# A nanobody interface on a bacterial KTSC domain

The surface covered by this nanobody consists of several strands of a bacterial KTSC domain-containing protein and the loops near its two termini. It mixes aliphatic and aromatic side chains with charged groups, and all three of the binder's complementarity-determining regions (CDRs) reach it. All structures and binding effects described here are computed, and none comes from experiment.

Target sequence: MIKTLTKVNSSMVYAVGYDPDEELLEVVFTSGKIWGYENVPKEEYKSLINSRSIGSYMKENIIDCYPDFSIS

Starting nanobody: QVQLVESGGGSVQAGGSLRLSCVASGDIDDIYTIGWFRQAPGKEREGVAALLIHGGFTYYADSVKGRFTVSLDNAKNTVYLQMNSLKPEDTALYYCAAGRVLFTYALRPNVYDYWGQGTQVTVSA

A model of the two together, with the target as the first chain:
Amino acid sequence: MIKTLTKVNSSMVYAVGYDPDEELLEVVFTSGKIWGYENVPKEEYKSLINSRSIGSYMKENIIDCYPDFSIS
Amino acid sequence: QVQLVESGGGSVQAGGSLRLSCVASGDIDDIYTIGWFRQAPGKEREGVAALLIHGGFTYYADSVKGRFTVSLDNAKNTVYLQMNSLKPEDTALYYCAAGRVLFTYALRPNVYDYWGQGTQVTVSA
Repeated sequence: MIKTLTKVNSSMVYAVGYDPDEELLEVVFTSGKIWGYENVPKEEYKSLINSRSIGSYMKENIIDCYPDFSIS
Repeated sequence: QVQLVESGGGSVQAGGSLRLSCVASGDIDDIYTIGWFRQAPGKEREGVAALLIHGGFTYYADSVKGRFTVSLDNAKNTVYLQMNSLKPEDTALYYCAAGRVLFTYALRPNVYDYWGQGTQVTVSA
């Protein structure tokens, strides 16, 4: 659970992982890019993984909404 | 359960090259990240390089960047560490490790679930 990647069903996102202690969301995209998003509350992570469309949720609520950095 | 077996260690002179292998078997479909670690006598185990299996992304410790290259052969379930321009400071017992580790933490040994027994690399001046 903590600090682990989990595959998701999405054309955009291959896997996500979350560290609640650091509020770090890590996203592995199907394109092969890996991004980290800082200061992501646990409830935002839960909403992402429970959304009907993880790709749409990423575009609307995560990308450009949090401090981010490229891991790859 | 996952088993990891390292091989390819040995003795070389400074400036030489070695290629380490890490062969994975067992429940390998649950493995997302492979890391290479090393431990020199009297020192703590340190991360050297890591590979995310999806996409083949790699990350290196600053001390080996430009000299070491990690790669994956999916057909053989084998991860390689190519070590070039070896220095006496690279002398250590080298381990591979595997897990579902966030790639942000890929060089941290305490987050990995599976470990090999290690292969010795000795670099003489």

Residues are numbered sequentially along each chain, without an antibody numbering scheme. Each trial makes one edit to the parent, the best design up to that point, and is compared with it.

## The CDR loops across the strands

Trial 1 puts aspartate in place of Tyr32, a CDR1 residue lying against the target's Leu5 and Lys7. The edit is predicted to be neutral, and the parent stays. Aspartate only grazes these residues and target Tyr14, and the backbone hydrogen bond between binder Arg100 and target Leu5 disappears. Neither the ring nor that bond seems essential here.

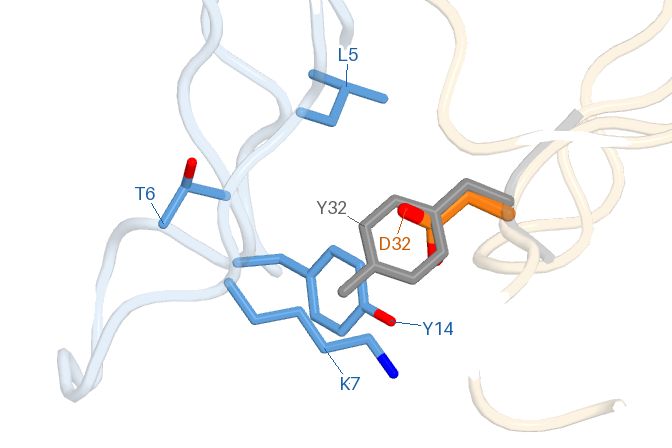
Aspartate in place of Tyr32 near target Leu5, Lys7 and Tyr14, with the old side chain gray, the new one orange and target residues blue. Throughout, dashed lines are the polar contacts of just the one model drawn; the discussion ignores those that don't recur across predictions.

In CDR3, Phe103 packs against target Ile34 and Ile71 while its backbone hydrogen-bonds to Glu26. Trial 2 substitutes tyrosine, which ranks worse. No reliable binding pose emerges, so the explanation is tentative: the added hydroxyl may be hard to accommodate beside two isoleucines.

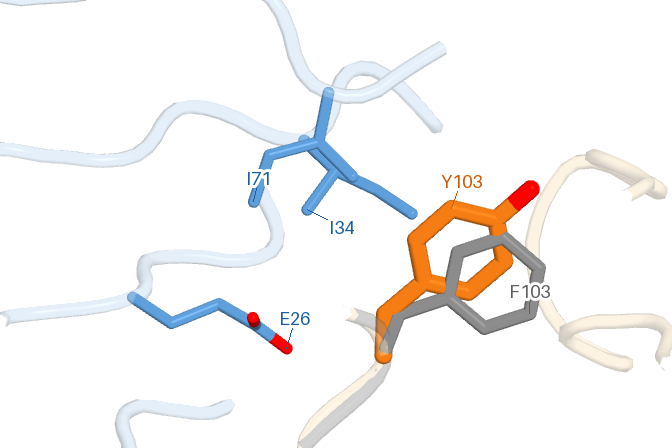
Tyrosine in place of Phe103, with target Glu26, Ile34 and Ile71.

The neighbouring Leu102 contacts target Lys3, Thr4, Leu5, Gly17 and Glu26, and shares a backbone hydrogen bond with Lys3. With aspartate in its place in trial 3, predicted affinity decreases sharply. The complex cannot be modelled with confidence, but a carboxylate here would probably be costly to bury and be repelled by Glu26.

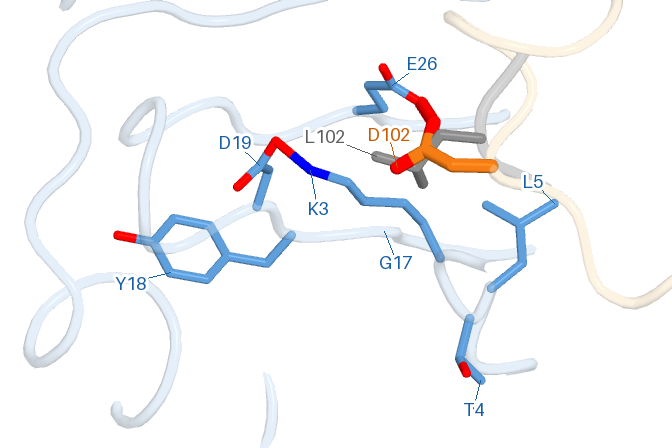
Aspartate in place of Leu102, among target Lys3, Thr4, Leu5, Gly17 and Glu26.

Trial 4 places lysine at Leu52, where CDR2 rests on target Val28 and Ile34. This is predicted to be very harmful, and leaves the binder's placement uncertain. These hydrocarbon side chains plausibly suit a compact leucine while offering nothing to compensate a charge.

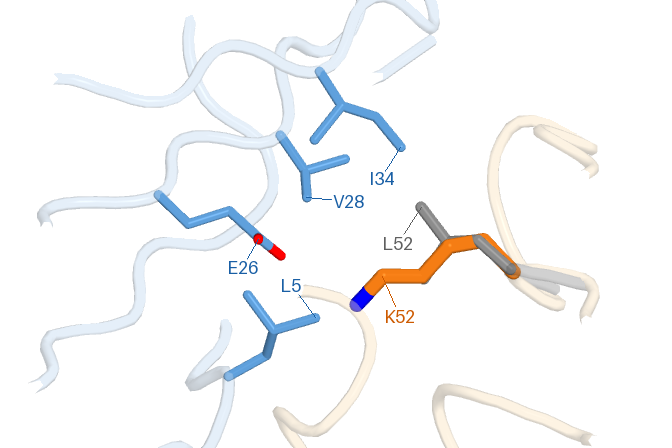
Lysine in place of Leu52, laid onto the parent's pose beside target Val28 and Ile34.

Tyr105 of CDR3 lies against target Lys3, Asp19 and Leu24 and hydrogen-bonds to Asp19. Histidine in its place, in trial 5, ranks worse. It keeps the bond and packing with Asp19 but loses the other contacts, while binder Arg108 gains a salt bridge to target Glu22. The smaller, more polar ring apparently gives up packing that these polar interactions cannot replace.

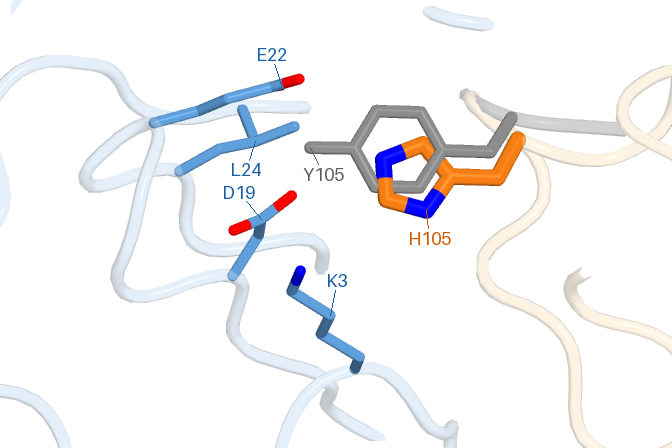
Histidine in place of Tyr105, with target Lys3, Asp19, Glu22 and Leu24.

Trial 6 introduces asparagine in place of Phe103, the ring against target Ile34 and Ile71. The predicted effect is strongly deleterious, with no dependable pose. A short amide would be expected to cover the isoleucines poorly and find few hydrogen-bonding partners among them.

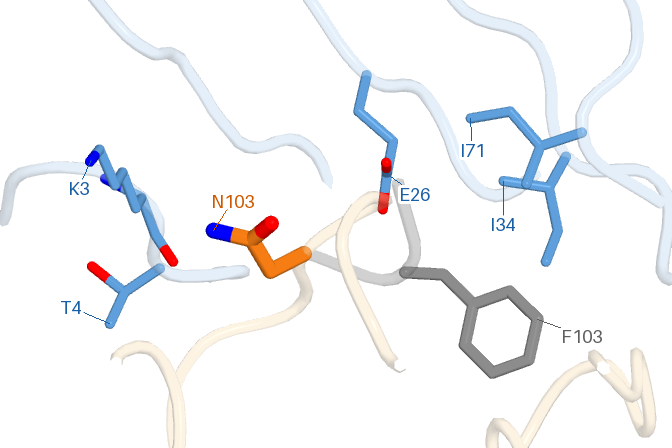
Asparagine in place of Phe103, overlaid on the parent's pose near target Glu26, Ile34 and Ile71.

In trial 7, asparagine replaces Leu102, which sits between the target's N-terminal loop and Gly17 and Glu26. It ranks far worse, and its pose is unresolved. Because asparagine is uncharged, repulsion alone is unlikely to explain the aspartate result; losing a hydrophobic side chain could account for both. The starting design remains the parent.

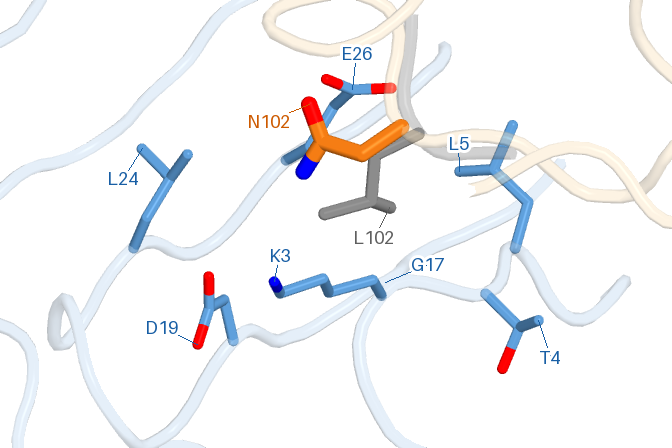
Asparagine in place of Leu102, laid onto the parent's pose among target Lys3, Thr4, Leu5, Gly17 and Glu26.

## Around the target's Ile34 and Glu26

Phe57 of CDR2 touches target Gly32, Ile34 and Ser72. Trial 8 puts isoleucine in its place, an edit predicted to be beneficial and carried into the new parent. Isoleucine touches the same residues, so the contacts do not explain the gain, although a compact branched side chain may fit this spot more easily.

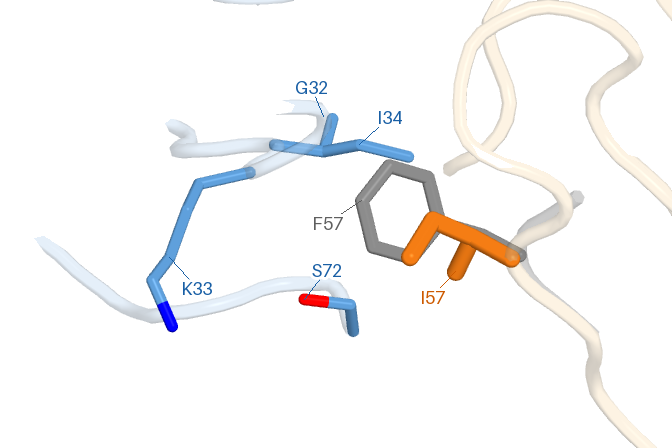
Isoleucine in place of Phe57, with target Gly32, Ile34 and Ser72.

Thr104 of CDR3 packs on target Leu24 and hydrogen-bonds to Glu26 through both backbone and side chain. Trial 9 substitutes arginine, and predicted affinity falls steeply. The Leu24 contact and backbone bond survive, and binder Ile57 now reaches target Lys33, but the side-chain bond is lost and no salt bridge replaces it. Arginine may be too large for this site, or leave its charge poorly paired.

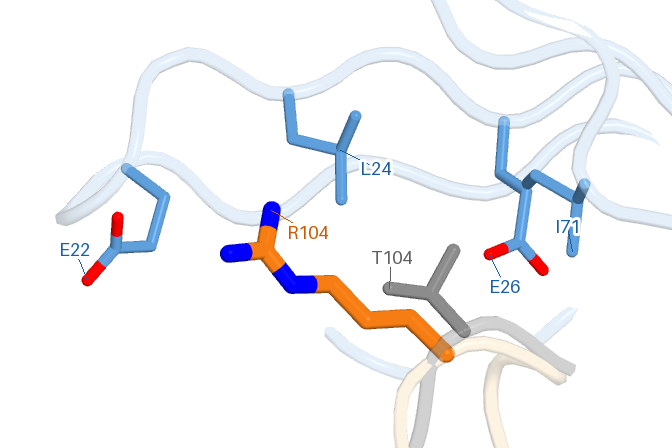
Arginine in place of Thr104, near target Leu24, Glu26 and Ile71.

Trial 10 tests leucine in place of Phe103, against target Ile34 and Ile71. The variant ranks much worse and cannot be positioned confidently. Taken with tyrosine and asparagine, this suggests that hydrophobicity is insufficient and that the site favors the size and flat shape of an unsubstituted phenyl ring.

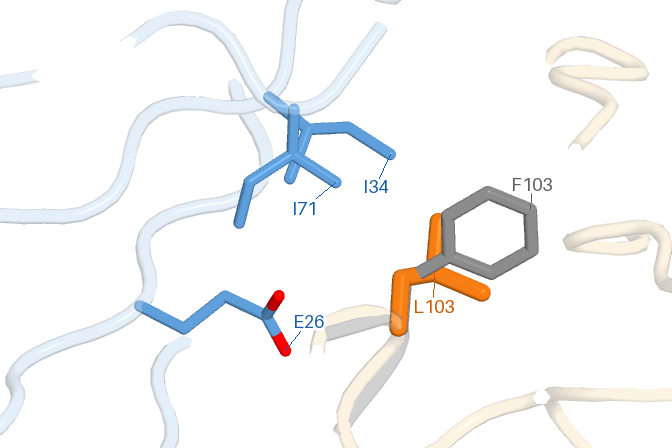
Leucine in place of Phe103, with target Glu26, Ile34 and Ile71.

## The patch around the target's Tyr14

In the current parent, His54 of CDR2 packs against target Tyr14, Val28 and Thr30 and hydrogen-bonds to the backbone of Phe29 and Thr30. With phenylalanine in its place in trial 11, predicted affinity increases, and the edit is kept. The new ring contacts Tyr14 and Ala15 without those bonds, while binder Ile57 leaves target Ser72. Nonpolar packing beside Tyr14 seems to be worth more than histidine's polar contacts.

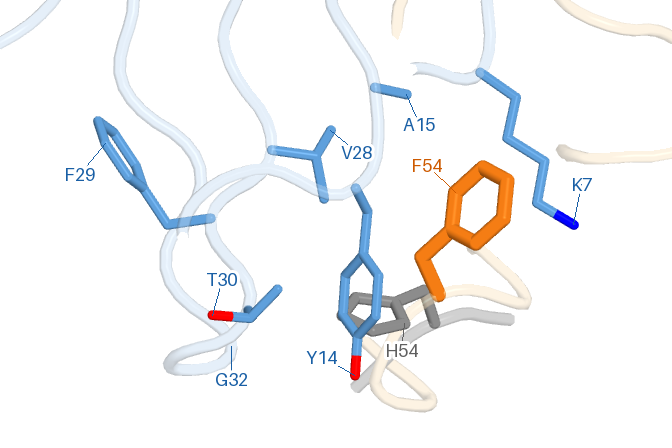
Phenylalanine in place of His54, with target Tyr14, Ala15, Val28, Phe29 and Thr30.

Trial 12 puts threonine in place of Ile31, a CDR1 residue with no consistent target contact. The edit is predicted to be helpful and joins the parent. Threonine packs on target Lys7 and Tyr14, whose polar groups may suit its small hydroxyl-bearing side chain. Elsewhere, binder Thr104 gains target Phe69 and Tyr105 gains Leu24, while Tyr32 loses Leu5 and Lys7 and Leu52 loses Ile34. The benefit may therefore reflect a broader resettling of the interface.

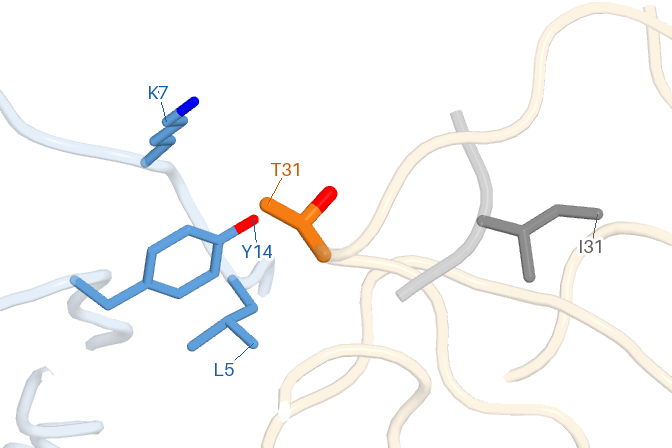
Threonine in place of Ile31, with the old binder laid onto the new pose near target Leu5, Lys7 and Tyr14.

## CDR3 and CDR2 along the target's Asp19 to Val28

Tyr105 now packs on target Asp19 and Leu24, still hydrogen-bonding to Asp19. Phenylalanine in its place, in trial 13, is predicted to be harmless but brings no gain, so tyrosine stays. The ring contacts Asp19, Glu22 and Leu24 without the hydrogen bond. Histidine kept that bond and fared worse, which points to packing as the main contribution.

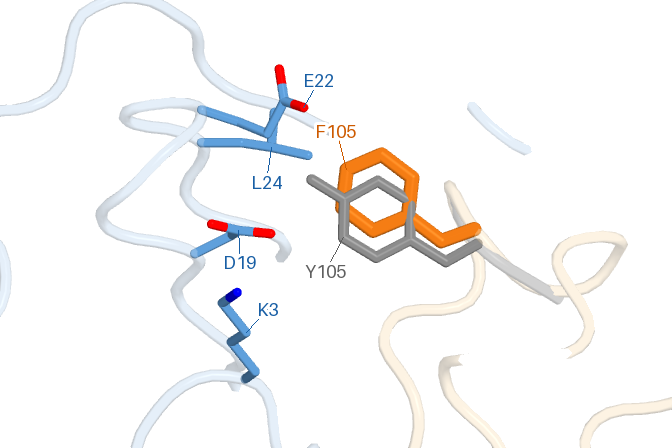
Phenylalanine in place of Tyr105, with target Asp19, Glu22 and Leu24.

Trial 14 revisits asparagine in place of Leu102, which in this parent touches target Lys3, Thr4, Gly17 and Glu26. Predicted affinity again drops greatly. Asparagine retains these contacts except Thr4, while binder Thr104 loses target Phe69 and Tyr105 loses Leu24. Leucine may thus both fill its own site and help seat the adjoining part of CDR3.

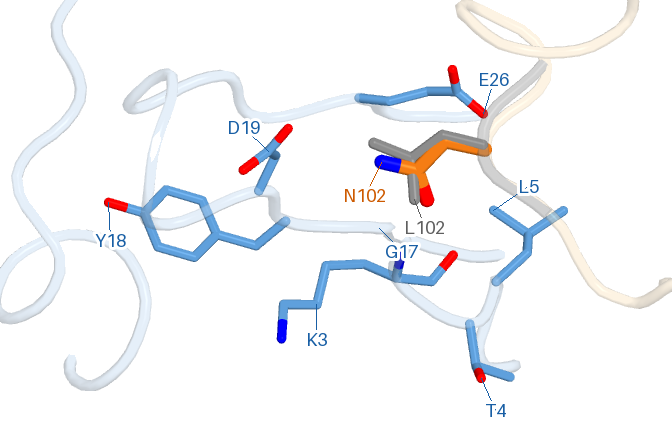
Asparagine in place of Leu102, among target Lys3, Thr4, Gly17 and Glu26.

In trial 15, alanine replaces Thr104, which packs on target Leu24 and Phe69 and hydrogen-bonds to Glu26. The variant ranks about level with the parent and is not adopted. Alanine keeps the backbone bond to Glu26 and packs on Ile71 instead. The side-chain bond appears dispensable, making bulk or charge the likelier cause of arginine's penalty.

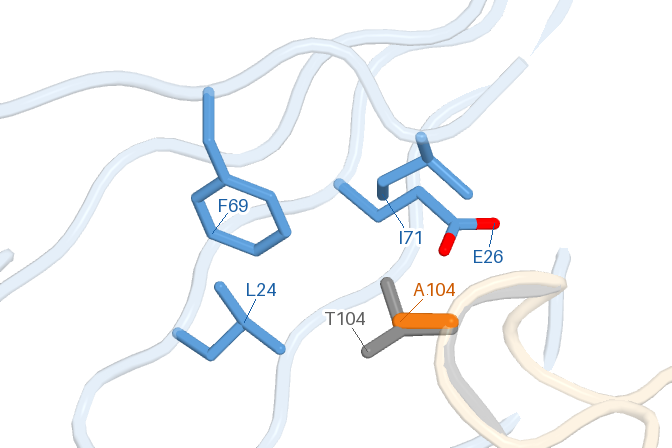
Alanine in place of Thr104, with target Leu24, Glu26, Phe69 and Ile71.

Trial 16 introduces tyrosine in place of Leu52, now resting on target Val28. It is predicted to be highly deleterious. Tyrosine contacts Leu5 instead, and binder Phe54, Ile57 and Leu102 lose target Thr30, Gly32 and Thr4, respectively. Binder Asp29 gains a salt bridge to target Lys7, and Asp30 packs against and hydrogen-bonds to Tyr14, evidently without compensating. The larger ring probably displaces the binder from its close fit.

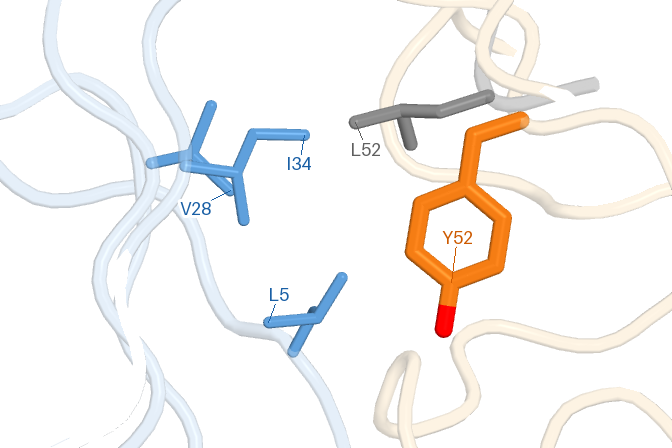
Tyrosine in place of Leu52, near target Leu5, Val28 and Ile34.

Trial 17 puts glycine in place of Tyr105, the ring against target Asp19 and Leu24. This ranks far worse. Glycine makes no lasting contact, and binder Leu102 loses target Thr4, although Thr104 gains Ile71. Removing the ring presumably sacrifices its packing and may also loosen the loop.

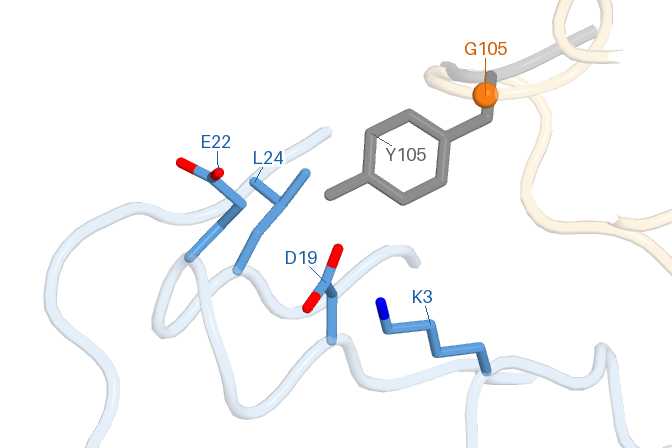
Glycine in place of Tyr105, with target Lys3, Asp19, Glu22 and Leu24.

## The interface as a whole

The best design is the one from trial 12, with threonine in place of Ile31, phenylalanine in place of His54 and isoleucine in place of Phe57. It ranks far better than the starting nanobody, and its interface is predicted with confidence. In this model, Phe54 packs on target Tyr14, Val28 and Thr30.

Final nanobody: QVQLVESGGGSVQAGGSLRLSCVASGDIDDTYTIGWFRQAPGKEREGVAALLIFGGITYYADSVKGRFTVSLDNAKNTVYLQMNSLKPEDTALYYCAAGRVLFTYALRPNVYDYWGQGTQVTVSA

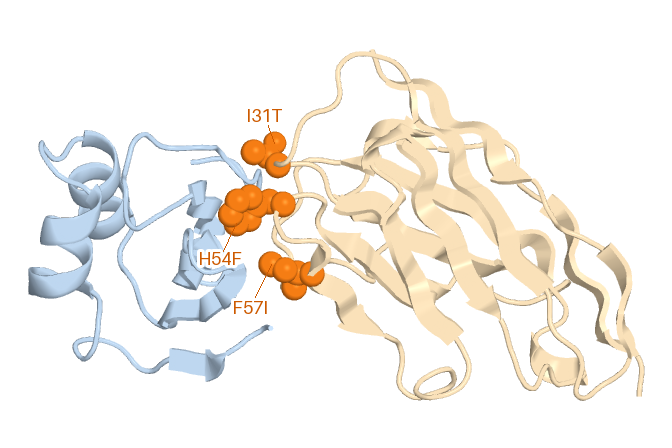
The final complex, with the target pale blue, the binder pale orange and side chains that differ from the start as orange spheres.

The predictions favor a binder that keeps its hydrophobic contacts in CDR3: leucine at 102 against the target's N-terminal loop and Gly17, phenylalanine at 103 against Ile34 and Ile71, and tyrosine or phenylalanine at 105 against Leu24. Position 104 suits a small residue, threonine or alanine, with its backbone bonded to target Glu26. In CDR2, they favor leucine at 52 on target Val28, phenylalanine at 54 beside Tyr14, and isoleucine at 57 on Gly32 and Ile34. In CDR1, threonine is preferred to isoleucine at 31, while position 32 tolerated aspartate in the starting design.

The predictions disfavor polar residues at binder position 102, tyrosine, leucine or asparagine at 103, arginine at 104, histidine or glycine at 105, and lysine or tyrosine at 52. Across these trials, well-fitted packing appears to matter more than side-chain hydrogen bonds or added salt bridges.